The target is ribosomal protein L7Ae from Eubacteriales: MNQNLKNFYQLLGLSLRAGKLVVGETLCQKAIRMRKAKLVIISEEASPNTLKKFVNMCKYYKTDYVVVGSKEMLGRAVGKGSRTVLAVTDEGLKEALLKQLQNSEMPVRG

The starting binder is an antibody Fv: VH: QVQLVQSGAEVKKPGASVKVSCKASGYRFRVSDMNWVRQAPGQGLEWMGWILPFISETNYAQKVQGRVTMTADTSTSTAYMDLRSLRSDDTAVYYCARTSLYLLWKGLDVWGQGTTVTVSS VL: DIVMTQTPLSLSVTPGQPASISCKSSQSLLLSNGSNALYWYLQKPGQPPQLLIYKASNRFSGVPDRFSGSGSGTDFTLKISRVEAEDVGIYYCMQQVDEPYTFGQGTKVEIK

Backbone model:
Amino acid sequence: MNQNLKNFYQLLGLSLRAGKLVVGETLCQKAIRMRKAKLVIISEEASPNTLKKFVNMCKYYKTDYVVVGSKEMLGRAVGKGSRTVLAVTDEGLKEALLKQLQNSEMPVRG
Amino acid sequence: QVQLVQSGAEVKKPGASVKVSCKASGYRFRVSDMNWVRQAPGQGLEWMGWILPFISETNYAQKVQGRVTMTADTSTSTAYMDLRSLRSDDTAVYYCARTSLYLLWKGLDVWGQGTTVTVSS
Amino acid sequence: DIVMTQTPLSLSVTPGQPASISCKSSQSLLLSNGSNALYWYLQKPGQPPQLLIYKASNRFSGVPDRFSGSGSGTDFTLKISRVEAEDVGIYYCMQQVDEPYTFGQGTKVEIK
């Protein structure tokens, strides 16, 4: 796993400790509807129905989202068992998380 | 290195169908929207729709609704655009272009080389 | 559908001189997070479009700093501080606020 992805998971843990991360499908749906969610993180292992639900909600509410990580990796990042959906509620932490994901996909020379 | 490689040029008669392929490499194909955009000779760009391969969710531009089917094969990282009931005004270069879901703010950042489809009697 | 209107549609520029392209949208492209879902593409002769500017003002990787984007809401501008021969082609703005995603008509830039 490259360093940017490691940093991404570390920032998720920090976001939880800062009180800026919502964990789980029900609470994330609520955070999206209340427009408190700034970035929704959906596991790559989410069922098709779960992914469709959250993608459609995010598109409707104009909420940024990413599909990344296994349920196990997301769970470990927040000190929990397997987790499917998380929501970041802070714009600054959202931008930091997205920067790590962008850098993990950017060519070194390009 | 992220690449999108499309199938070769096609010549079709009105009423036929065409299926254009777009093979992706170097990124997480399953979780990124794949868009199709066409350009008629001497004309601008026209968005046709996208597919999200993981769940086969699609959204088509109204102008091609009912005639287009977009599919994806995640095992081969290949997207397909099938356009039916071809007319002469479907003559265009057809491009695939990706948008990663977690990179939505980047727009259509990687494009295929284009596939020329000519529809003539 | 969001209508994207570019001006001018054609531009002939002496090498080394600046160029400016306007893009106006029929609806606001401003997102709730304060960014604009407005993108600039260059299509060089015989090539597919390539991304230049994302979210109105951010240069894509590898794009020279002579390219800059500005604007918010419905009015956007692409500037080239010093046009070079390799900048020849057709420039498009695009919105990604609502589907269908729509492009401007294009601005052809030529060297005089």
């Amino acid at each position: 796993m490259n360093q940017n992805l490691k940093n991404f998971y570390q920032l998720l843990g920090l976001s939880l400790r800062a009180g800026k991360l919502v964990v789980g499908e029900t609470l994330c749906q609520k955070a999206i509807r209340m427009r408190k969610a700034k970035l929704v993180i959906i596991s790559e292992e989410a069922s098709p129905n779960t992914l469709k639900k959250f993608v459609n909600m995010c598109k409707y509410y104009k909420t940024d989202y990413v599909v990344v990580g296994s349920k196990e990796m997301l769970g470990r990042a927040v000190g929990k068992g397997s987790r499917t959906v998380l929501a970041v509620t802070d714009e600054g932490l959202k931008e930091a998380l997205l920067k790590q994901l962008q850098n993990s996909e950017m060519p070194v020379r390009g | 290195q992220v690449q999108l490689v499309q199938s070769g040029a096609e010549v079709k008669k009105p009423g036929a169908s065409v299926k254009v392929s777009c093979k992706a490499s170097g990124y997480r194909f399953r979780v990124s929207d794949m868009n199709w955009v066409r350009q008629a000779p001497g004309q601008g760009l026209e968005w046709m729709g996208w597919i999200l391969p993981f769940i086969s969710e699609t959204n088509y531009a109204q102008k091609v609704q009912g005639r287009v089917t977009m599919t994806a094969d995640t095992s081969t990282s290949t997207a397909y655009m099938d356009l039916r009931s071809l007319r002469s005004d479907d003559t265009a270069v057809y491009y695939c272009a990706r948008t990663s879901l977690y990179l939505l703010w980047k727009g259509l950042d990687v494009w295929g080389q284009g596939t020329t489809v000519t529809v003539s009697s | 559908d969001i209508v994207m209107t570019q001006t001018p549609l054609s531009l002939s520029v002496t090498p080394g001189q600046p160029a400016s392209i306007s893009c106006k949208s029929s609806q606001s492209l401003l997102l709730s997070n304060g960014s604009n879902a407005l993108y600039w593409y260059l299509q060089k002769p015989g090539q597919p479009p390539q991304l230049l500017i994302y979210k109105a003002s951010n240069r894509f990787s590898g794009v020279p700093d002579r390219f800059s984007g500005s604007g918010s809401g419905t009015d956007f501008t692409l500037k080239i501080s010093r046009v070079e021969a390799e900048d020849v082609g057709i420039y498009y703005c695009m919105q990604q606020v609502d589907e269908p995603y729509t492009f401007g008509q294009g601005t052809k830039v030529e060297i005089k």

The site is a patch of helix and strand. Its hydrophobic residues include L51, V55, Y65, V66, V67 and L101, and its charged ones include K52, K59, K62, E44 and E105. Target residues carry no prefix, while H: and L: mark the binder's heavy and light chains, each numbered sequentially.

All structures and binding outcomes here are predictions, with no affinity measurements behind them. Each variant is made from the best design so far, called the template, and compared with it.

The binder is altered by H:E57->G, and its predicted grip on the target loosens. In the template, this CDR-H2 glutamate lies against K52 and forms a salt bridge with it. Glycine offers neither charge nor side-chain surface, which may explain the loss, though the variant has no reliable pose to confirm it.

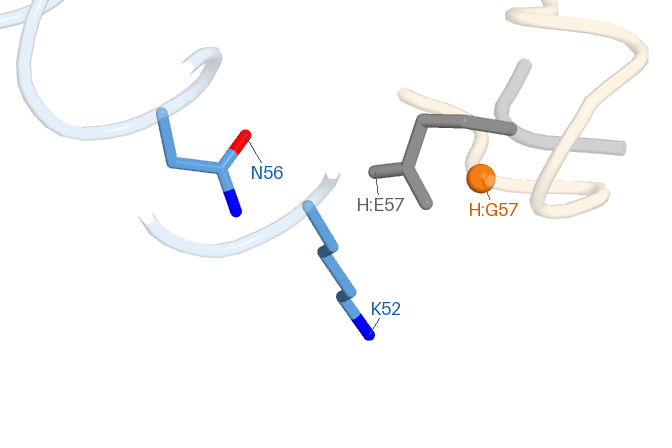
H:E57->G is shown near K52 and N56, with the old side chain in gray, the new residue in orange and target residues in blue. Throughout, dashed lines are the polar contacts of just the one model drawn; the text counts only contacts that most of the models share.

With L:S32->Y in place, predicted binding stays about level. The CDR-L1 serine has no consistent partner, whereas tyrosine reaches R35. Elsewhere, H:R28 loses its salt bridge to E105, H:I55 its packing on L51, and H:E57 its packing on K52. The gain and losses may cancel, and the swap is not kept.

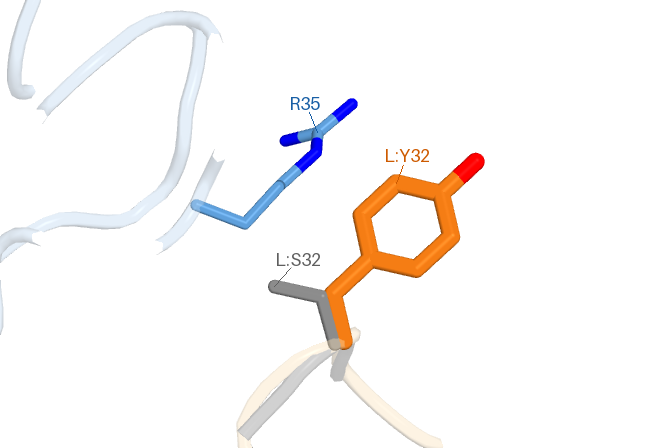
L:S32->Y is shown beside R35, with the old binder laid onto the new pose.

The next variant, H:Y102->K, is predicted to bind more loosely than the template. The CDR-H3 tyrosine rests against V66, L101 and E105 and hydrogen-bonds to E105. Lysine could in principle pair with that glutamate, but no dependable bound structure emerges. A flexible, charged side chain is probably a poor substitute on this largely nonpolar patch.

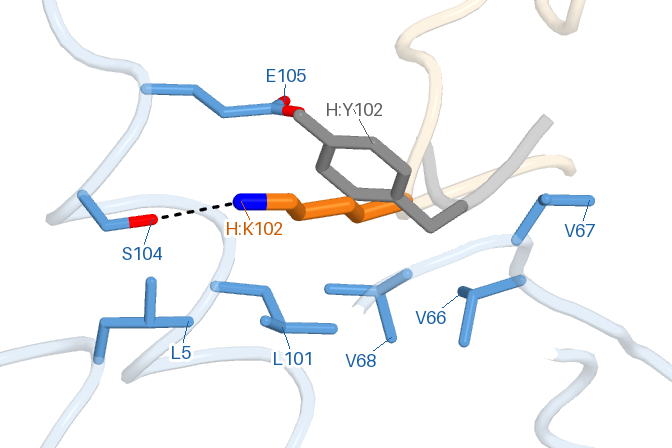
H:Y102->K is shown with target residues including V66, L101 and E105.

Introduced into the template, H:R30->L produces a loss in computed binding. This CDR-H1 arginine only grazes E44, and the leucine variant cannot be placed with confidence. So slight a contact explains little, although positive charge near E44 may help even at a distance.

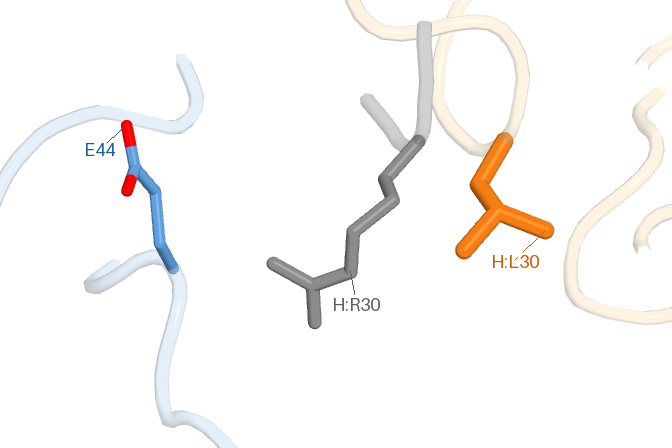
H:R30->L is shown next to E44.

Following H:R28->W, the modelled complex shows impaired binding. The CDR-H1 arginine forms salt bridges with E44 and E105 and hydrogen-bonds to the backbone of V67. Where tryptophan would sit is uncertain, but its neutral ring cannot replace those charge pairs, a likely reason for the drop. The starting design remains the template.

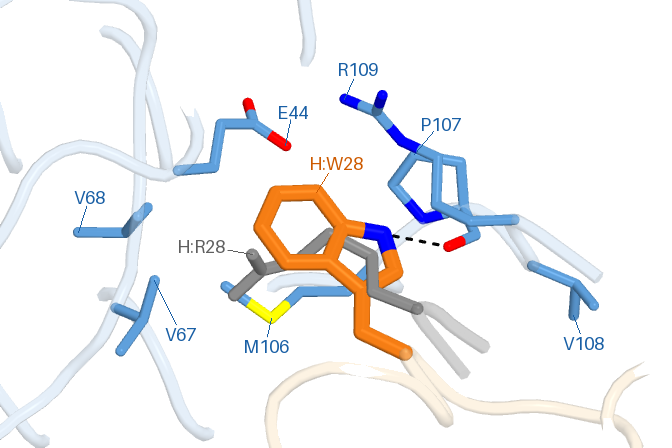
H:R28->W is shown with target residues including E44, V67 and V68.

The swap L:V97->Y tightens the binder's predicted hold. Valine in CDR-L3 meets K62 through a backbone hydrogen bond, while tyrosine packs against that lysine. An aromatic ring suits the long hydrocarbon stem of lysine, and the added surface plausibly supplies the gain. This variant becomes the template.

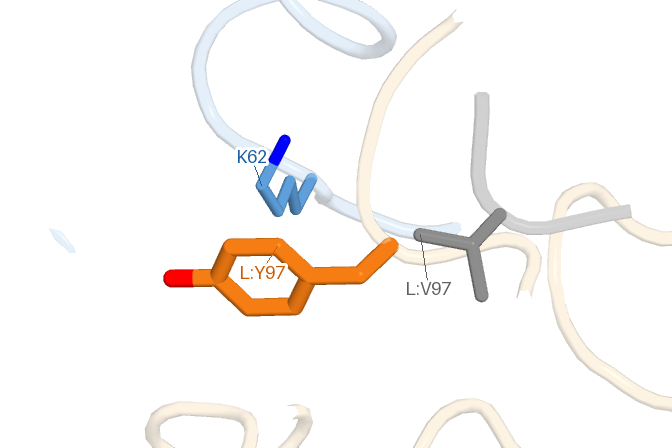
L:V97->Y is shown beside K62.

With H:L103->K in place, computed binding holds roughly steady. The CDR-H3 leucine leans on Y65, and lysine finds no lasting contact. The leucine's packing therefore seems to contribute little in this template, which stays as it is.

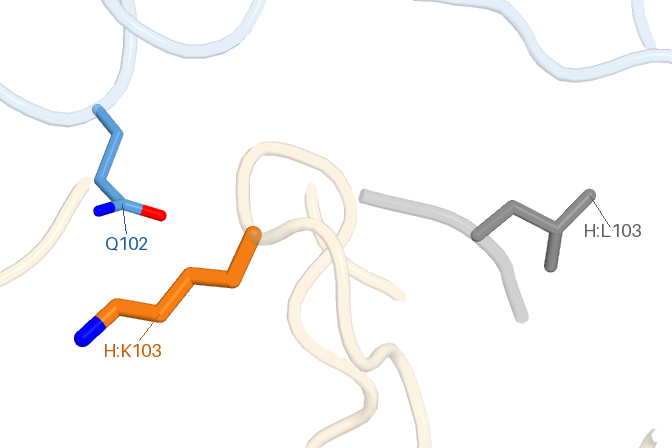
H:L103->K is shown near Q102, with the old binder superimposed on the new pose.

A variant at the same position, H:L103->Y, is expected to bind about as tightly as the template. Tyrosine gives up the contact with Y65 and settles against the helix residues L98 and Q102. This looks like an even trade of surfaces, and leucine is retained.

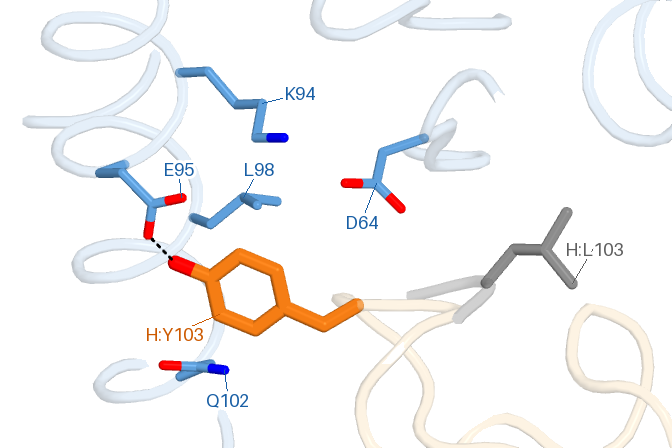
H:L103->Y is shown with target residues including L98 and Q102, with the old binder laid onto the new pose.

Introducing H:L52->Y produces a large loss in predicted binding. This CDR-H2 leucine sits against V55, a compact pairing of aliphatic side chains. The tyrosine variant yields no trustworthy pose. One reasonable inference is that the space beside the target helix cannot take a longer, rigid side chain with a polar tip.

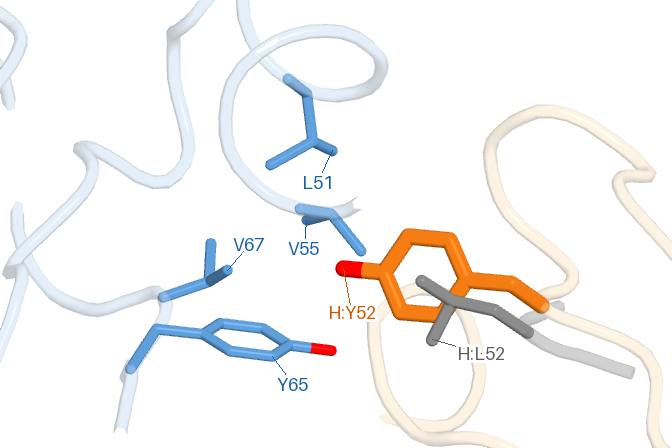
H:L52->Y is shown among L51, V55, Y65 and V67.

Following H:L103->T, modelled binding is essentially unchanged. The packing on Y65 goes, and threonine merely brushes L98 and Q102. Charged, aromatic and small polar residues all perform much like leucine here, suggesting that this template asks little of the side chain. Leucine again stays.

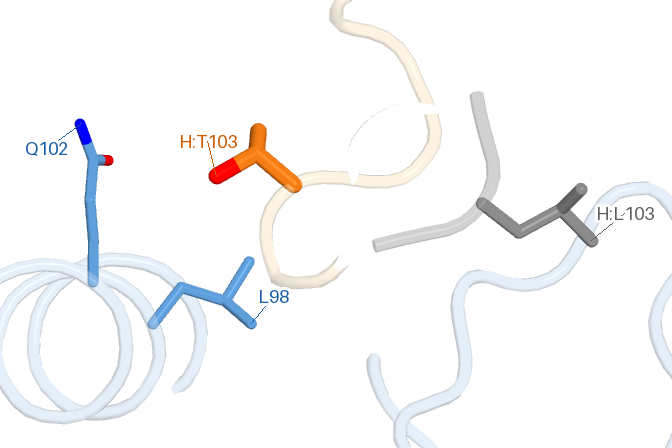
H:L103->T is shown near L98 and Q102, with the old binder overlaid on the new pose.

The binder is altered by H:F54->I, and its computed grip tightens. Both residues pack against L51 from CDR-H2, but with isoleucine present, H:R30 gains a salt bridge to E44. The smaller, branched side chain may preserve the hydrophobic contact while letting neighbouring CDR-H1 settle closer. The swap joins L:V97->Y in the template.

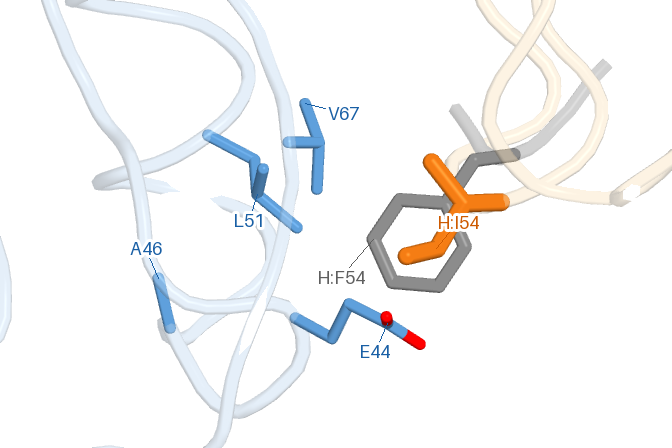
H:F54->I is shown with E44, A46, L51 and V67.

With H:Y102->G in place, predicted binding rises sharply. Tyrosine in this template covers V66, L98, L101, Q102 and E105. Glycine surrenders that packing and forms a backbone-to-backbone hydrogen bond with Y65. Its neighbours also gain contacts: H:L101 against the target's L101 and Q102, and H:L103 against K59.

Removing the side chain probably lets CDR-H3 approach the target strand and reseat its leucines. That reading fits the earlier lysine result, since lysine removes the ring without providing glycine's room or backbone freedom. The glycine is carried forward.

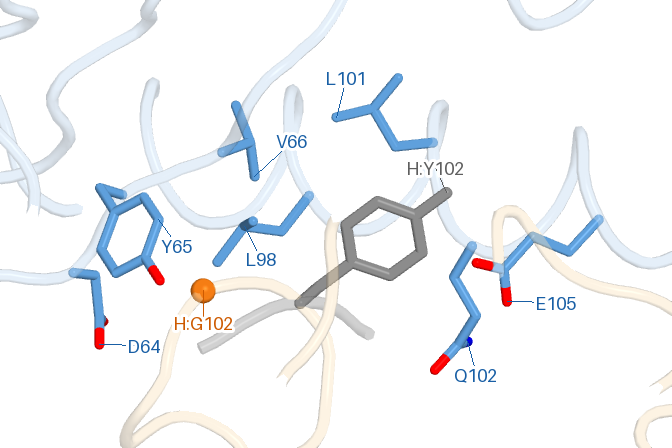
H:Y102->G is shown with target residues including Y65, V66, L101 and Q102.

The variant H:G102->H is predicted to bind far more loosely than the new template. Histidine hydrogen-bonds to D64 and lies against D64 and L98, but the backbone bond to Y65 disappears. So do the hydrogen bond from H:W105 to E95 and the backbone hydrogen bond that L:Y97 makes to K62 in this template. Restored bulk appears to displace the loop at a cost the new contacts cannot repay, and glycine stays.

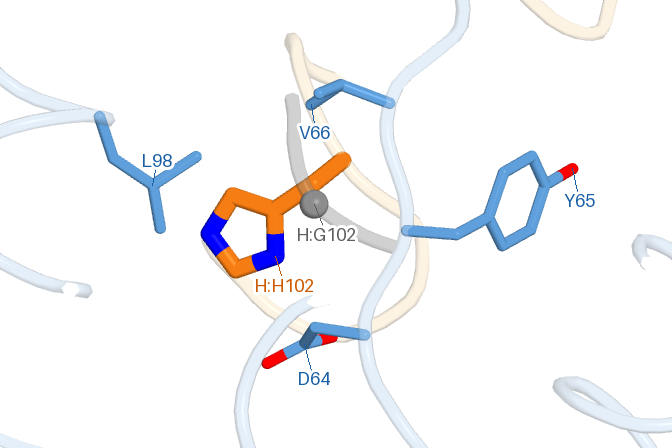
H:G102->H is shown with D64, Y65, V66 and L98.

Introduced into the template, L:L31->W causes a steep loss in computed binding. Leucine and tryptophan both contact K62 from CDR-L1, so the local partner is the same. However, H:G102 loses its backbone bond to Y65, and H:L104 no longer packs on K62. The larger ring may crowd CDR-H3 out of position. A close approach of like charges between L:K55 and K94 also disappears, but any relief is evidently too small to compensate.

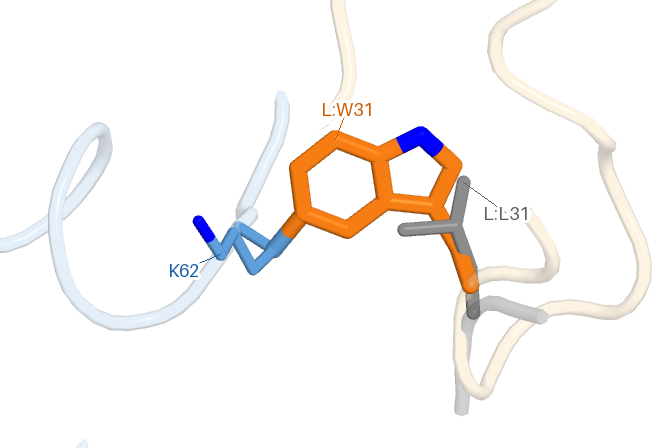
L:L31->W is shown beside K62.

Following L:Y97->Q, the complex shows about the same predicted binding. Glutamine still lies against K62, though without the backbone hydrogen bond, and H:W105 gains packing on E95. An aromatic ring thus seems unnecessary here, provided the side chain reaches the lysine. The template keeps tyrosine.

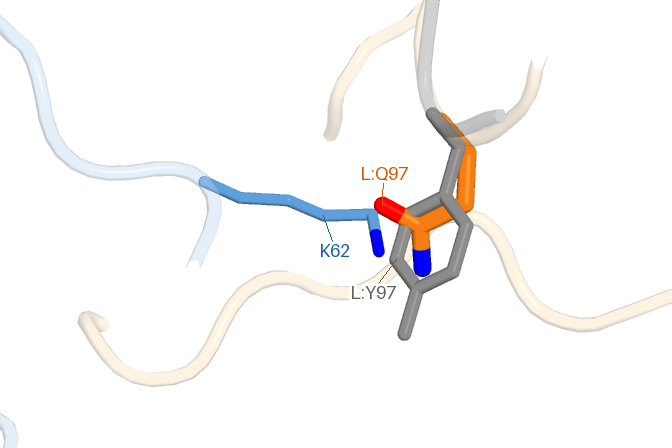
L:Y97->Q is shown beside K62.

The best design overall carries H:F54->I + H:Y102->G + L:V97->Y and is predicted to bind far better than the start, with a confidently modelled interface. Its sequence is: VH: QVQLVQSGAEVKKPGASVKVSCKASGYRFRVSDMNWVRQAPGQGLEWMGWILPIISETNYAQKVQGRVTMTADTSTSTAYMDLRSLRSDDTAVYYCARTSLGLLWKGLDVWGQGTTVTVSS VL: DIVMTQTPLSLSVTPGQPASISCKSSQSLLLSNGSNALYWYLQKPGQPPQLLIYKASNRFSGVPDRFSGSGSGTDFTLKISRVEAEDVGIYYCMQQYDEPYTFGQGTKVEIK

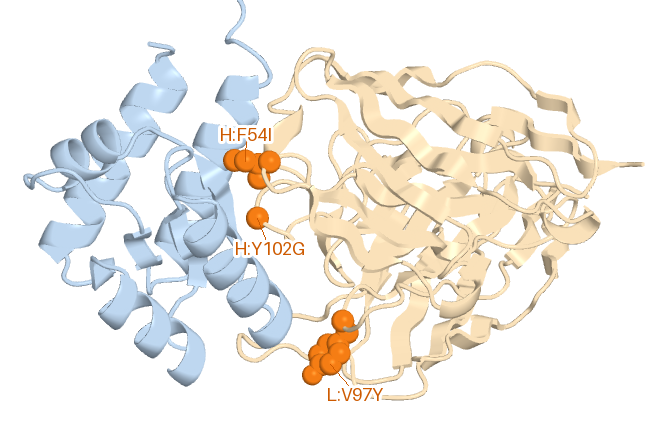
The whole final complex is shown with the target in pale blue, the binder in pale orange and the side chains that differ from the start as orange spheres.

Against this target, the predictions favor a CDR-H3 that meets the Y65 strand backbone to backbone, with glycine at H:102. Hydrophobic neighbours supply the packing: H:L101 on the target's L101 and Q102, H:L103 on K59 and Y65, H:L104 on K62, and H:W105 on L98, K99 and Q102. H:103 accepts varied side chains, although those swaps all precede the glycine. On the helix bearing L51 and V55, medium aliphatic residues are favored, with leucine at H:52 and isoleucine at H:54.

Around this core, the predictions favor complementary charges: arginines at H:28 and H:30 facing E44, and glutamate over glycine at H:57, though its K52 bridge is not among the final contacts. The model also pairs H:D33 with K59, H:R98 with E105 and L:D98 with K62, none of them probed by a swap. K62 is further served by leucine at L:31 and by a side chain at L:97 long enough to lie against it, such as tyrosine or glutamine.

The changes to avoid are large aromatics at H:52 or L:31, bulk at H:102, and removal of the charges at H:28, H:30 or H:57. In these models, a new local contact is no guarantee of better binding, especially when CDR-H3 loses its backbone bond to the target strand.